# A nanobody against the bifunctional protein PyrR

The target was the bifunctional protein PyrR from an Elusimicrobiota bacterium: MKVILKKGQINKIIQTLAKKVVKKYKKLDNLVIIGIHTNGVYIAQRLIEMIKKLKNKTIKLGYLDITFYRDDIGYRKVIQQPKETKIDFDINEKDVLLVDDVLYTGRTIRAAMEQILELGRPKSISVLVLIDRGLRELPIYAEFVGKKIKTTPNQQIELFLKETNGNDTIVLYNKK

The starting nanobody, numbered sequentially along its chain, was: EVQLVESGGGLVQAGGSLRLSCVASGITLKDNYNAWYRQPPGNERDWVATIVDDETDYADSVKGRFTVSRDNAKNTLYLQMNSLEPEDTATYYCWDALDKIWGQGTLVTVSS

This is the structural model for those sequences.
Amino acid sequence: MKVILKKGQINKIIQTLAKKVVKKYKKLDNLVIIGIHTNGVYIAQRLIEMIKKLKNKTIKLGYLDITFYRDDIGYRKVIQQPKETKIDFDINEKDVLLVDDVLYTGRTIRAAMEQILELGRPKSISVLVLIDRGLRELPIYAEFVGKKIKTTPNQQIELFLKETNGNDTIVLYNKK
Amino acid sequence: EVQLVESGGGLVQAGGSLRLSCVASGITLKDNYNAWYRQPPGNERDWVATIVDDETDYADSVKGRFTVSRDNAKNTLYLQMNSLEPEDTATYYCWDALDKIWGQGTLVTVSS
């Protein structure tokens, strides 16, 4: 395994993303953030806390579970249990910022967009990811990217975050 | 069979030292993400230390007192614990990220 990001680097990247988000959205009152379970939720929570520090605004947070549509479901030895989807606010005419940890094929983001569009008619949907690893299979991009890392299909990116592991480390390794 | 087996726990006076070992079988620790966690009585499991790519990191509460290391020839993860405090009383677990497995734990009790 190779360490590609540590706690201090991750914190700085999320700070930079927060600054870009507040610059993009002049009317923060219309912004809502939806994190994709599991790591996308933690990244979204950190992003919201940094936006509050920058602009003294509290952004509404939703949680989205797309367990059956995840890019890596075919590689798991144990099928992950679904988590709770919780979006208890109106998304009609809102600017929706969809947050995930890694952008890979685009299939996870497509599934998340489809579920959001079943809930209403947002004004816009934008995507923020911590890492873009390339290898897109769909015409899907993230407007906000923390770090671009060119990878091969034989490689895995795995996030060990404080919320689940007590410490922030992101690693790159070859499968098997 | 894939296993992690911790040892070296016990009763120790405050200010004392212990060395914990975690022997791996059925997997190789080299080039892997390994960590020590601890679970104080009646509390949740807390992160203690990590070793990955020969880089180490520590929880603030143990920094400067604990040292994580790995002996690849013995396929063993170590935790050297110095200047032990009663707050260090816990069951200590080793963890392997690649195979997502835990050891059984070894109890450390630090008396005042």

All structures and effects on binding described here were computed, not measured.

## The CDR1 loop and the surface around target Met1 and Phe160

The first variant changed the binder's Tyr33 to Leu in CDR1 and Glu55 to Asp in CDR2, and the predicted effect was strongly negative. In the parent sequence, meaning the best design so far, Tyr33 lay against target Met1, Phe160 and Thr169, while Glu55 formed a salt bridge with target Lys6. The variant could not be placed reliably on the target, and this result alone did not separate the two substitutions.

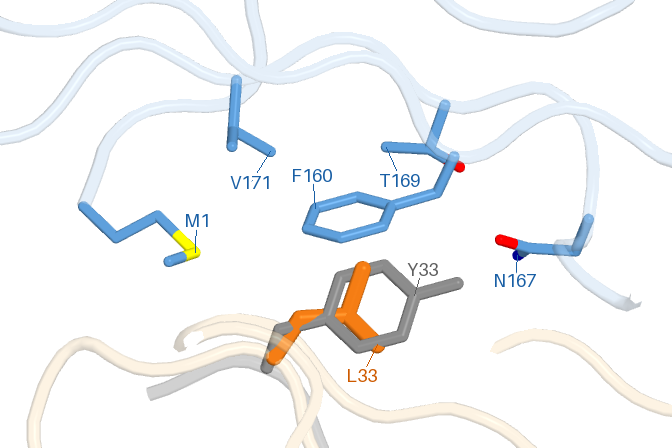
Tyr33 to Leu near target Met1, Phe160 and Thr169, with the old side chain gray, the new one orange and target residues blue. The close-ups each come from a single predicted structure, whose polar contacts are dashed; the text follows the consensus of the predictions, so the two can differ.

Tyr33 to Leu on its own was also far inferior by the score. Again no dependable binding arrangement emerged, so this substitution was enough to disrupt the modelled complex. Leucine is hydrophobic, but it probably lacked the reach and flat face that let tyrosine cover three target residues.

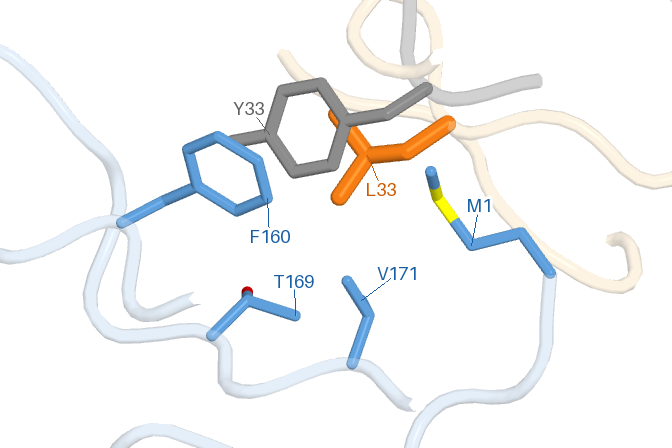
Tyr33 to Leu beside target Met1, Phe160, Thr169 and Val171.

Changing Tyr33 to Arg had a large negative predicted effect. The binder's position became uncertain, leaving no new contacts to interpret. Arginine has the length that leucine lacks, but its charged tip presumably suited the largely nonpolar patch around target Phe160 poorly.

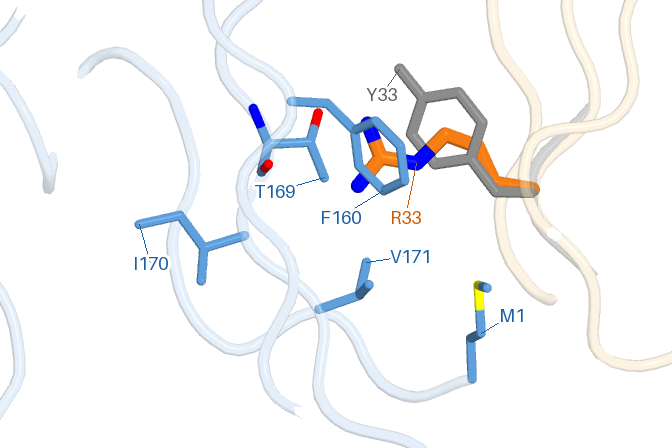
Tyr33 to Arg, overlaid on the parent's pose, near target Met1, Phe160 and Thr169.

The next variant combined Tyr33 to Leu with Leu98 to Glu in CDR3, and by the score it was far inferior to the parent sequence. Leu98 had rested against target Met1 and Tyr173, whereas the variant gave no trustworthy complex. Because Leu33 was already so damaging alone, little could be learned about glutamate at position 98.

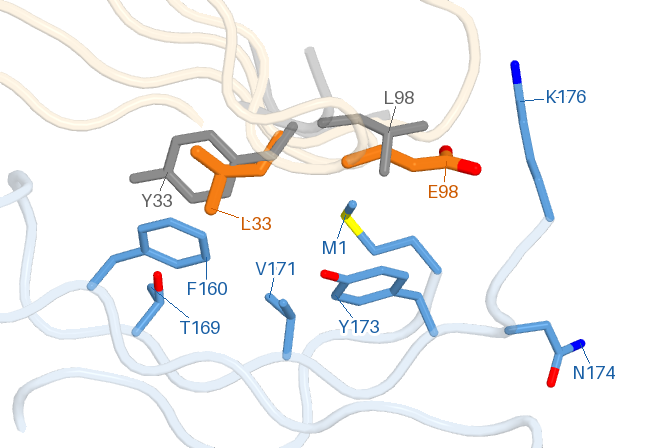
Tyr33 to Leu and Leu98 to Glu, with target residues including Met1, Phe160 and Tyr173.

For Tyr33 to Arg together with Leu98 to Asn, the predicted effect was strongly negative. Two side chains that had leaned on target Met1 became more polar, and no convincing arrangement was found. Arg33 had done the same by itself, so the contribution of Asn98 remained unknown.

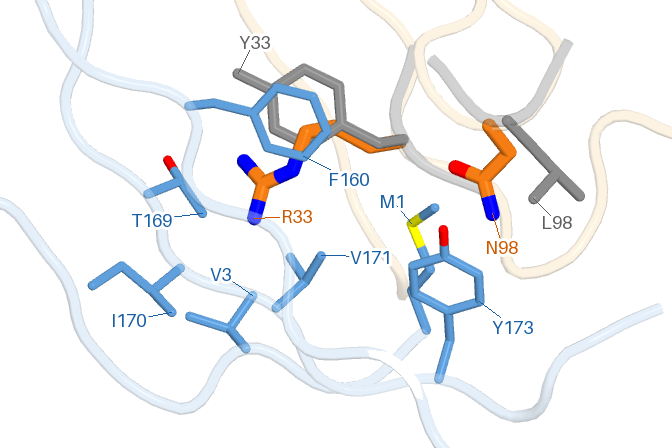
Tyr33 to Arg and Leu98 to Asn, overlaid on the parent's pose, near target Met1, Phe160 and Tyr173.

Asn32 to Trp, in CDR1, proved far inferior by the score. Asn32 had only grazed target Met1, whereas the tryptophan pressed against both Met1 and Tyr173. At the same time, the binder's Leu98 lost its contacts with those very residues. The bulky indole appeared to have displaced CDR3, an example of how a new contact can come at the cost of an existing one.

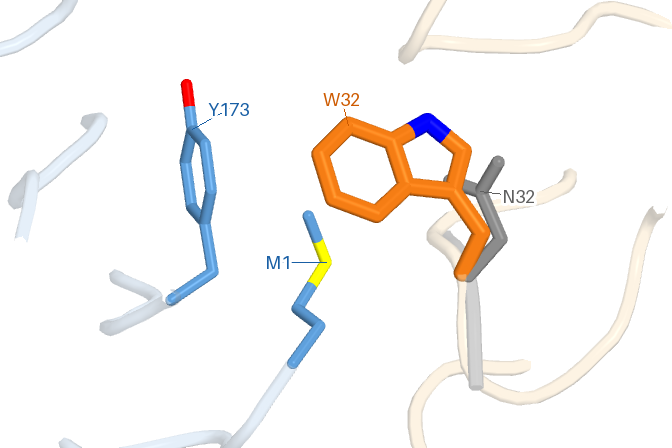
Asn32 to Trp beside target Met1 and Tyr173.

One position earlier, Asp31 to Tyr had an essentially neutral predicted effect and was not kept. Both residues made the same backbone-to-backbone hydrogen bond with target Met1. Such a bond uses no side-chain atoms, which probably explained the tolerance for so different a residue.

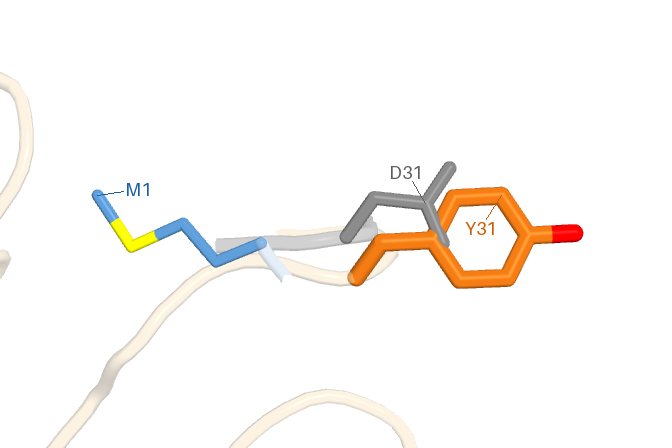
Asp31 to Tyr next to target Met1.

Pairing Tyr33 to Pro with Leu98 to Phe gave a variant that was far inferior by the score. No reliable complex remained to show what became of the parent's contacts with target Met1, Phe160, Thr169 and Tyr173. Proline removed the aromatic ring and constrained the backbone, making it the likelier cause, although neither substitution was tested alone.

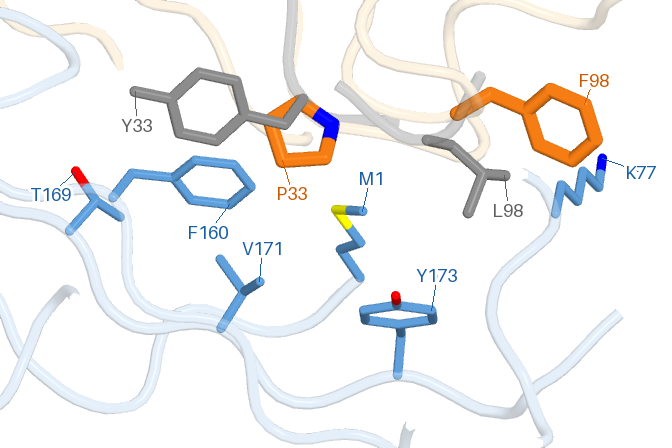
Tyr33 to Pro and Leu98 to Phe, overlaid on the parent's pose, near target Met1, Phe160 and Tyr173.

## The CDR2 loop and the target's N-terminal strand

The predicted effect of Asp53 to Asn, in the binder's CDR2, was positive. Aspartate had made only glancing contact with target Met1, Lys2 and Val3, but asparagine formed a hydrogen bond to the backbone of Met1. The two side chains are nearly the same size, so the gain plausibly came from the amide's ability to donate a hydrogen bond, which a carboxylate lacks. Asn53 entered the parent sequence.

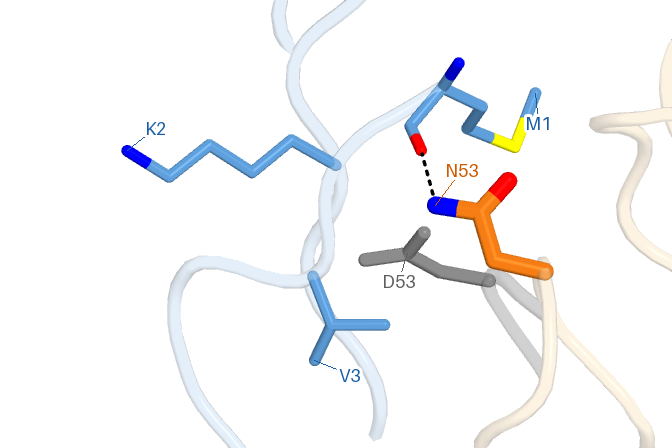
Asp53 to Asn alongside target Met1, Lys2 and Val3.

On that background, Glu55 to Asp was superior by the score and was carried forward too. Asp55 preserved the salt bridge to target Lys6 and added packing against Val3. The shorter side chain seemed to fit more closely against this strand while offering the same charge. Any such benefit in the first variant would have been masked by Leu33.

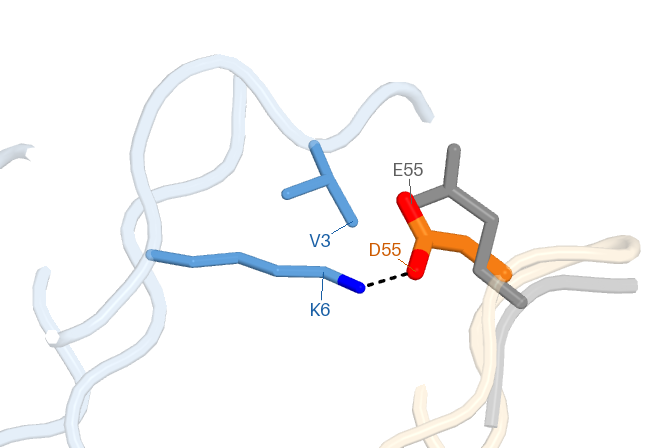
Glu55 to Asp with target Val3 and Lys6.

Asp57 to Asn had a negative predicted effect. The binder's hydrogen bond to Asn167, in a target loop, dwindled to a faint contact, and Asp55 no longer lay against target Val3. A charged carboxylate may have been the better acceptor for the target's amide. The same chemical exchange thus had opposite effects at positions 53 and 57.

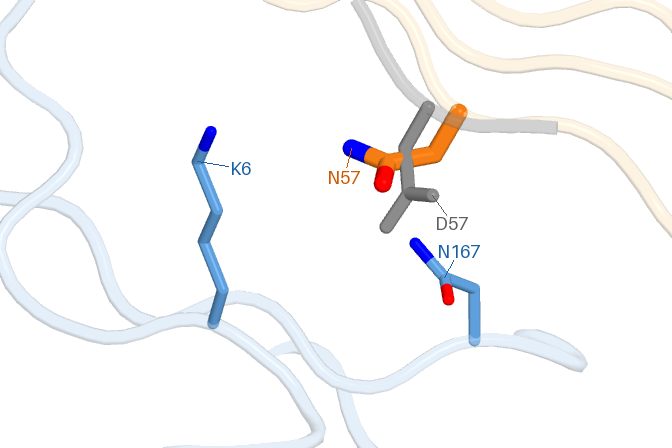
Asp57 to Asn near target Lys6 and Asn167.

By the score, Val52 to Trp was far inferior to the parent sequence. Valine had nestled against target Met1 and Val3, and with tryptophan the binder could not be positioned with any confidence. The space probably accommodated a small branched side chain but not an indole.

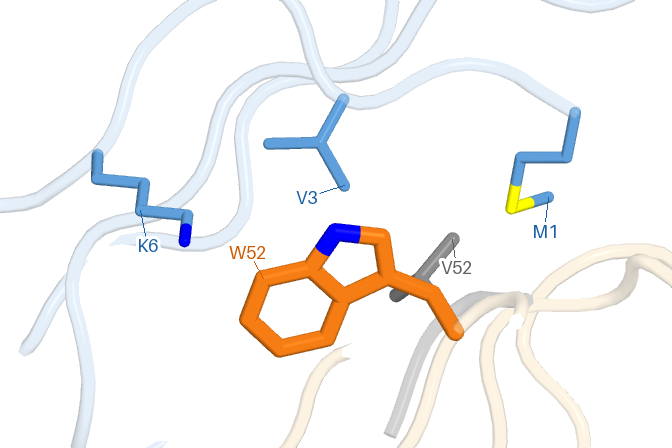
Val52 to Trp beside target Met1, Val3 and Lys6.

## The CDR3 and CDR2 sides of the interface

In CDR3, Lys100 to Leu was inferior by the score. Lysine had formed a salt bridge with Glu158 on a target strand, while leucine found no lasting partner on the target. Losing the charge pair, with no nonpolar packing in return, was the likely cost.

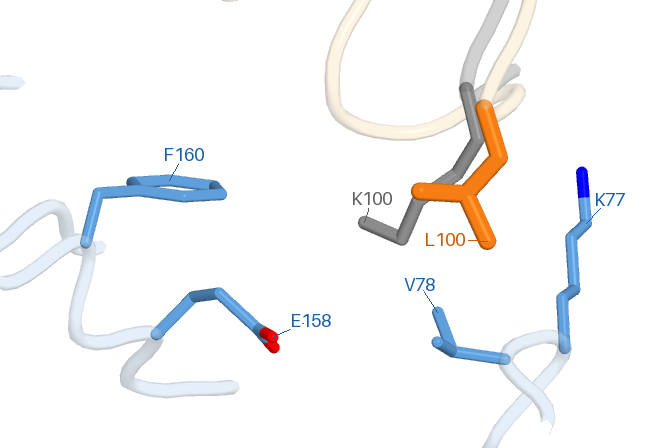
Lys100 to Leu with target Lys77, Val78, Glu158 and Phe160.

Back in CDR2, the predicted effect of Asp57 to Tyr was negative. Tyrosine leaned on target Lys6 instead of hydrogen bonding to Asn167. Elsewhere, the binder's Trp47 gained contact with target Asn165, and Asp31 recovered its backbone bond to Met1, which had lapsed in the parent sequence. However, the binder's Val52 lost its packing on Met1, as did Asp55 on Val3. Both replacements of Asp57 therefore gave up the Asn167 bond and loosened nearby packing, suggesting that aspartate helped to seat CDR2.

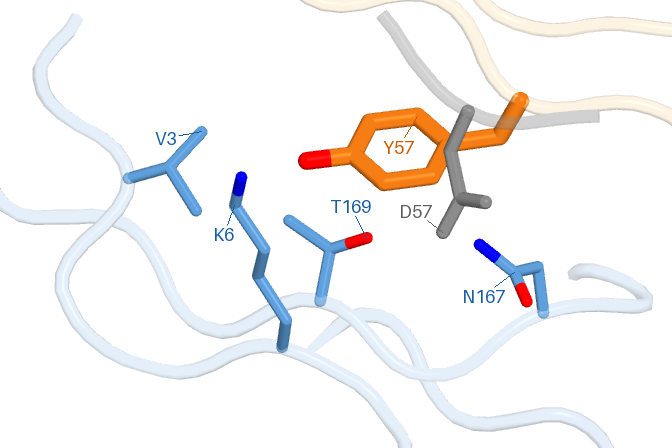
Asp57 to Tyr among target Val3, Lys6, Asn167 and Thr169.

Thr56 to Arg, also in CDR2, left the score about level and was not adopted. The backbone of Thr56 had hydrogen bonded to target Lys6, whereas arginine only brushed that residue. The contacts did not explain why losing this bond cost so little.

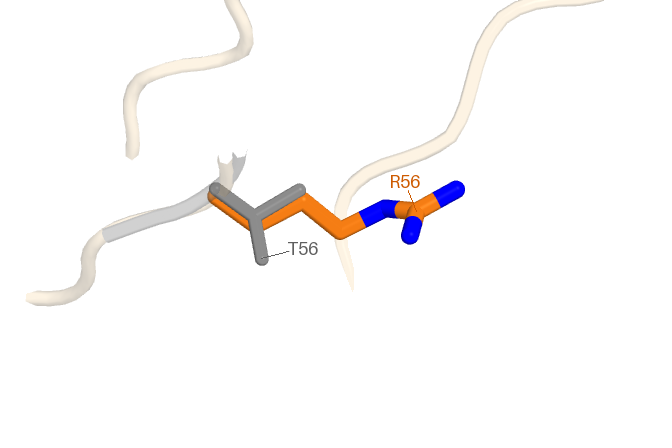
Thr56 to Arg, with no target residue near enough to be drawn.

Two CDR3 substitutions, Ala97 to Gly and Leu98 to Tyr, together had a positive predicted effect, and both were kept. Ala97 had sat against target Phe160, while glycine scarcely reached Glu158 or Phe160. Tyr98 retained leucine's partners, target Met1 and Tyr173, and the backbone bond from the binder's Asp31 to Met1 returned. An aromatic ring may have suited those partners better, and glycine may have let the loop adjust, but neither substitution could be credited separately.

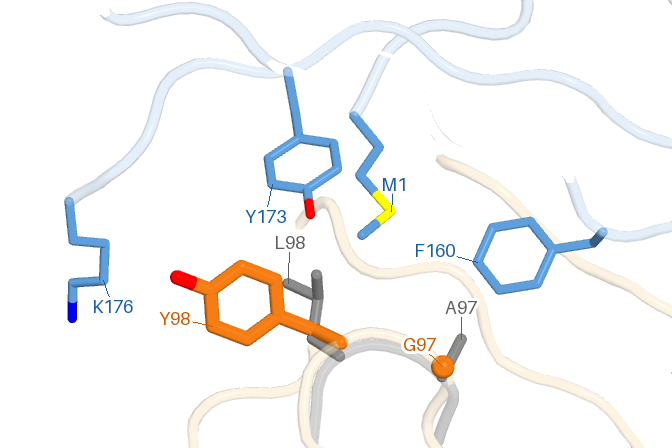
Ala97 to Gly and Leu98 to Tyr near target Met1, Phe160, Tyr173 and Lys176.

## The interface as a whole

The best design carried Asp53 to Asn, Glu55 to Asp, Ala97 to Gly and Leu98 to Tyr. It was far superior to the starting nanobody by the score, and its interface was predicted with confidence.

Its sequence was: EVQLVESGGGLVQAGGSLRLSCVASGITLKDNYNAWYRQPPGNERDWVATIVNDDTDYADSVKGRFTVSRDNAKNTLYLQMNSLEPEDTATYYCWDGYDKIWGQGTLVTVSS

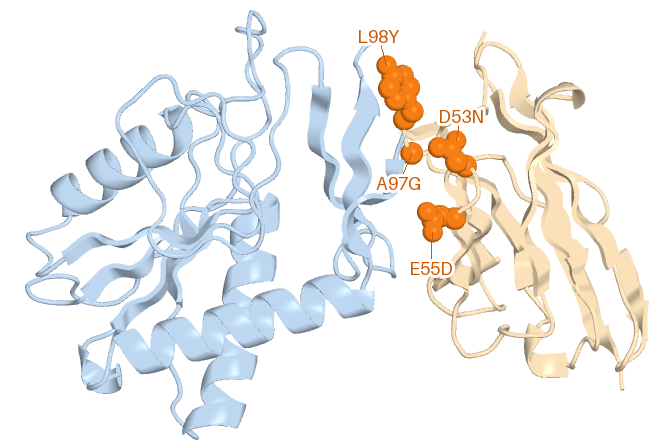
The whole final complex, with the target pale blue, the binder pale orange and side chains that differ from the start as orange spheres.

The predictions favored a nonpolar center built on the binder's Tyr33, which in the final design lay against target Phe160 and Thr169. Around it, Trp95 also met Phe160, Tyr98 (accompanied by Gly97) covered target Met1 and Tyr173, and the compact Val52 fitted against Met1 and Val3. Framework residues Tyr37 and Trp47 contacted the target loop from Asn165 to Asn167, although, like Trp95, they were never varied.

At the binder's polar positions, the predictions favored an amide at 53 for the backbone of target Met1, a short acid at 55 for Lys6, a carboxylate at 57 for Asn167 and a positive charge at 100 for Glu158. Positions 31 and 56 each tolerated the one substitution tried. The computed results argued against replacing the ring of Tyr33, putting tryptophan at 32 or 52, and removing the charge at 57 or 100.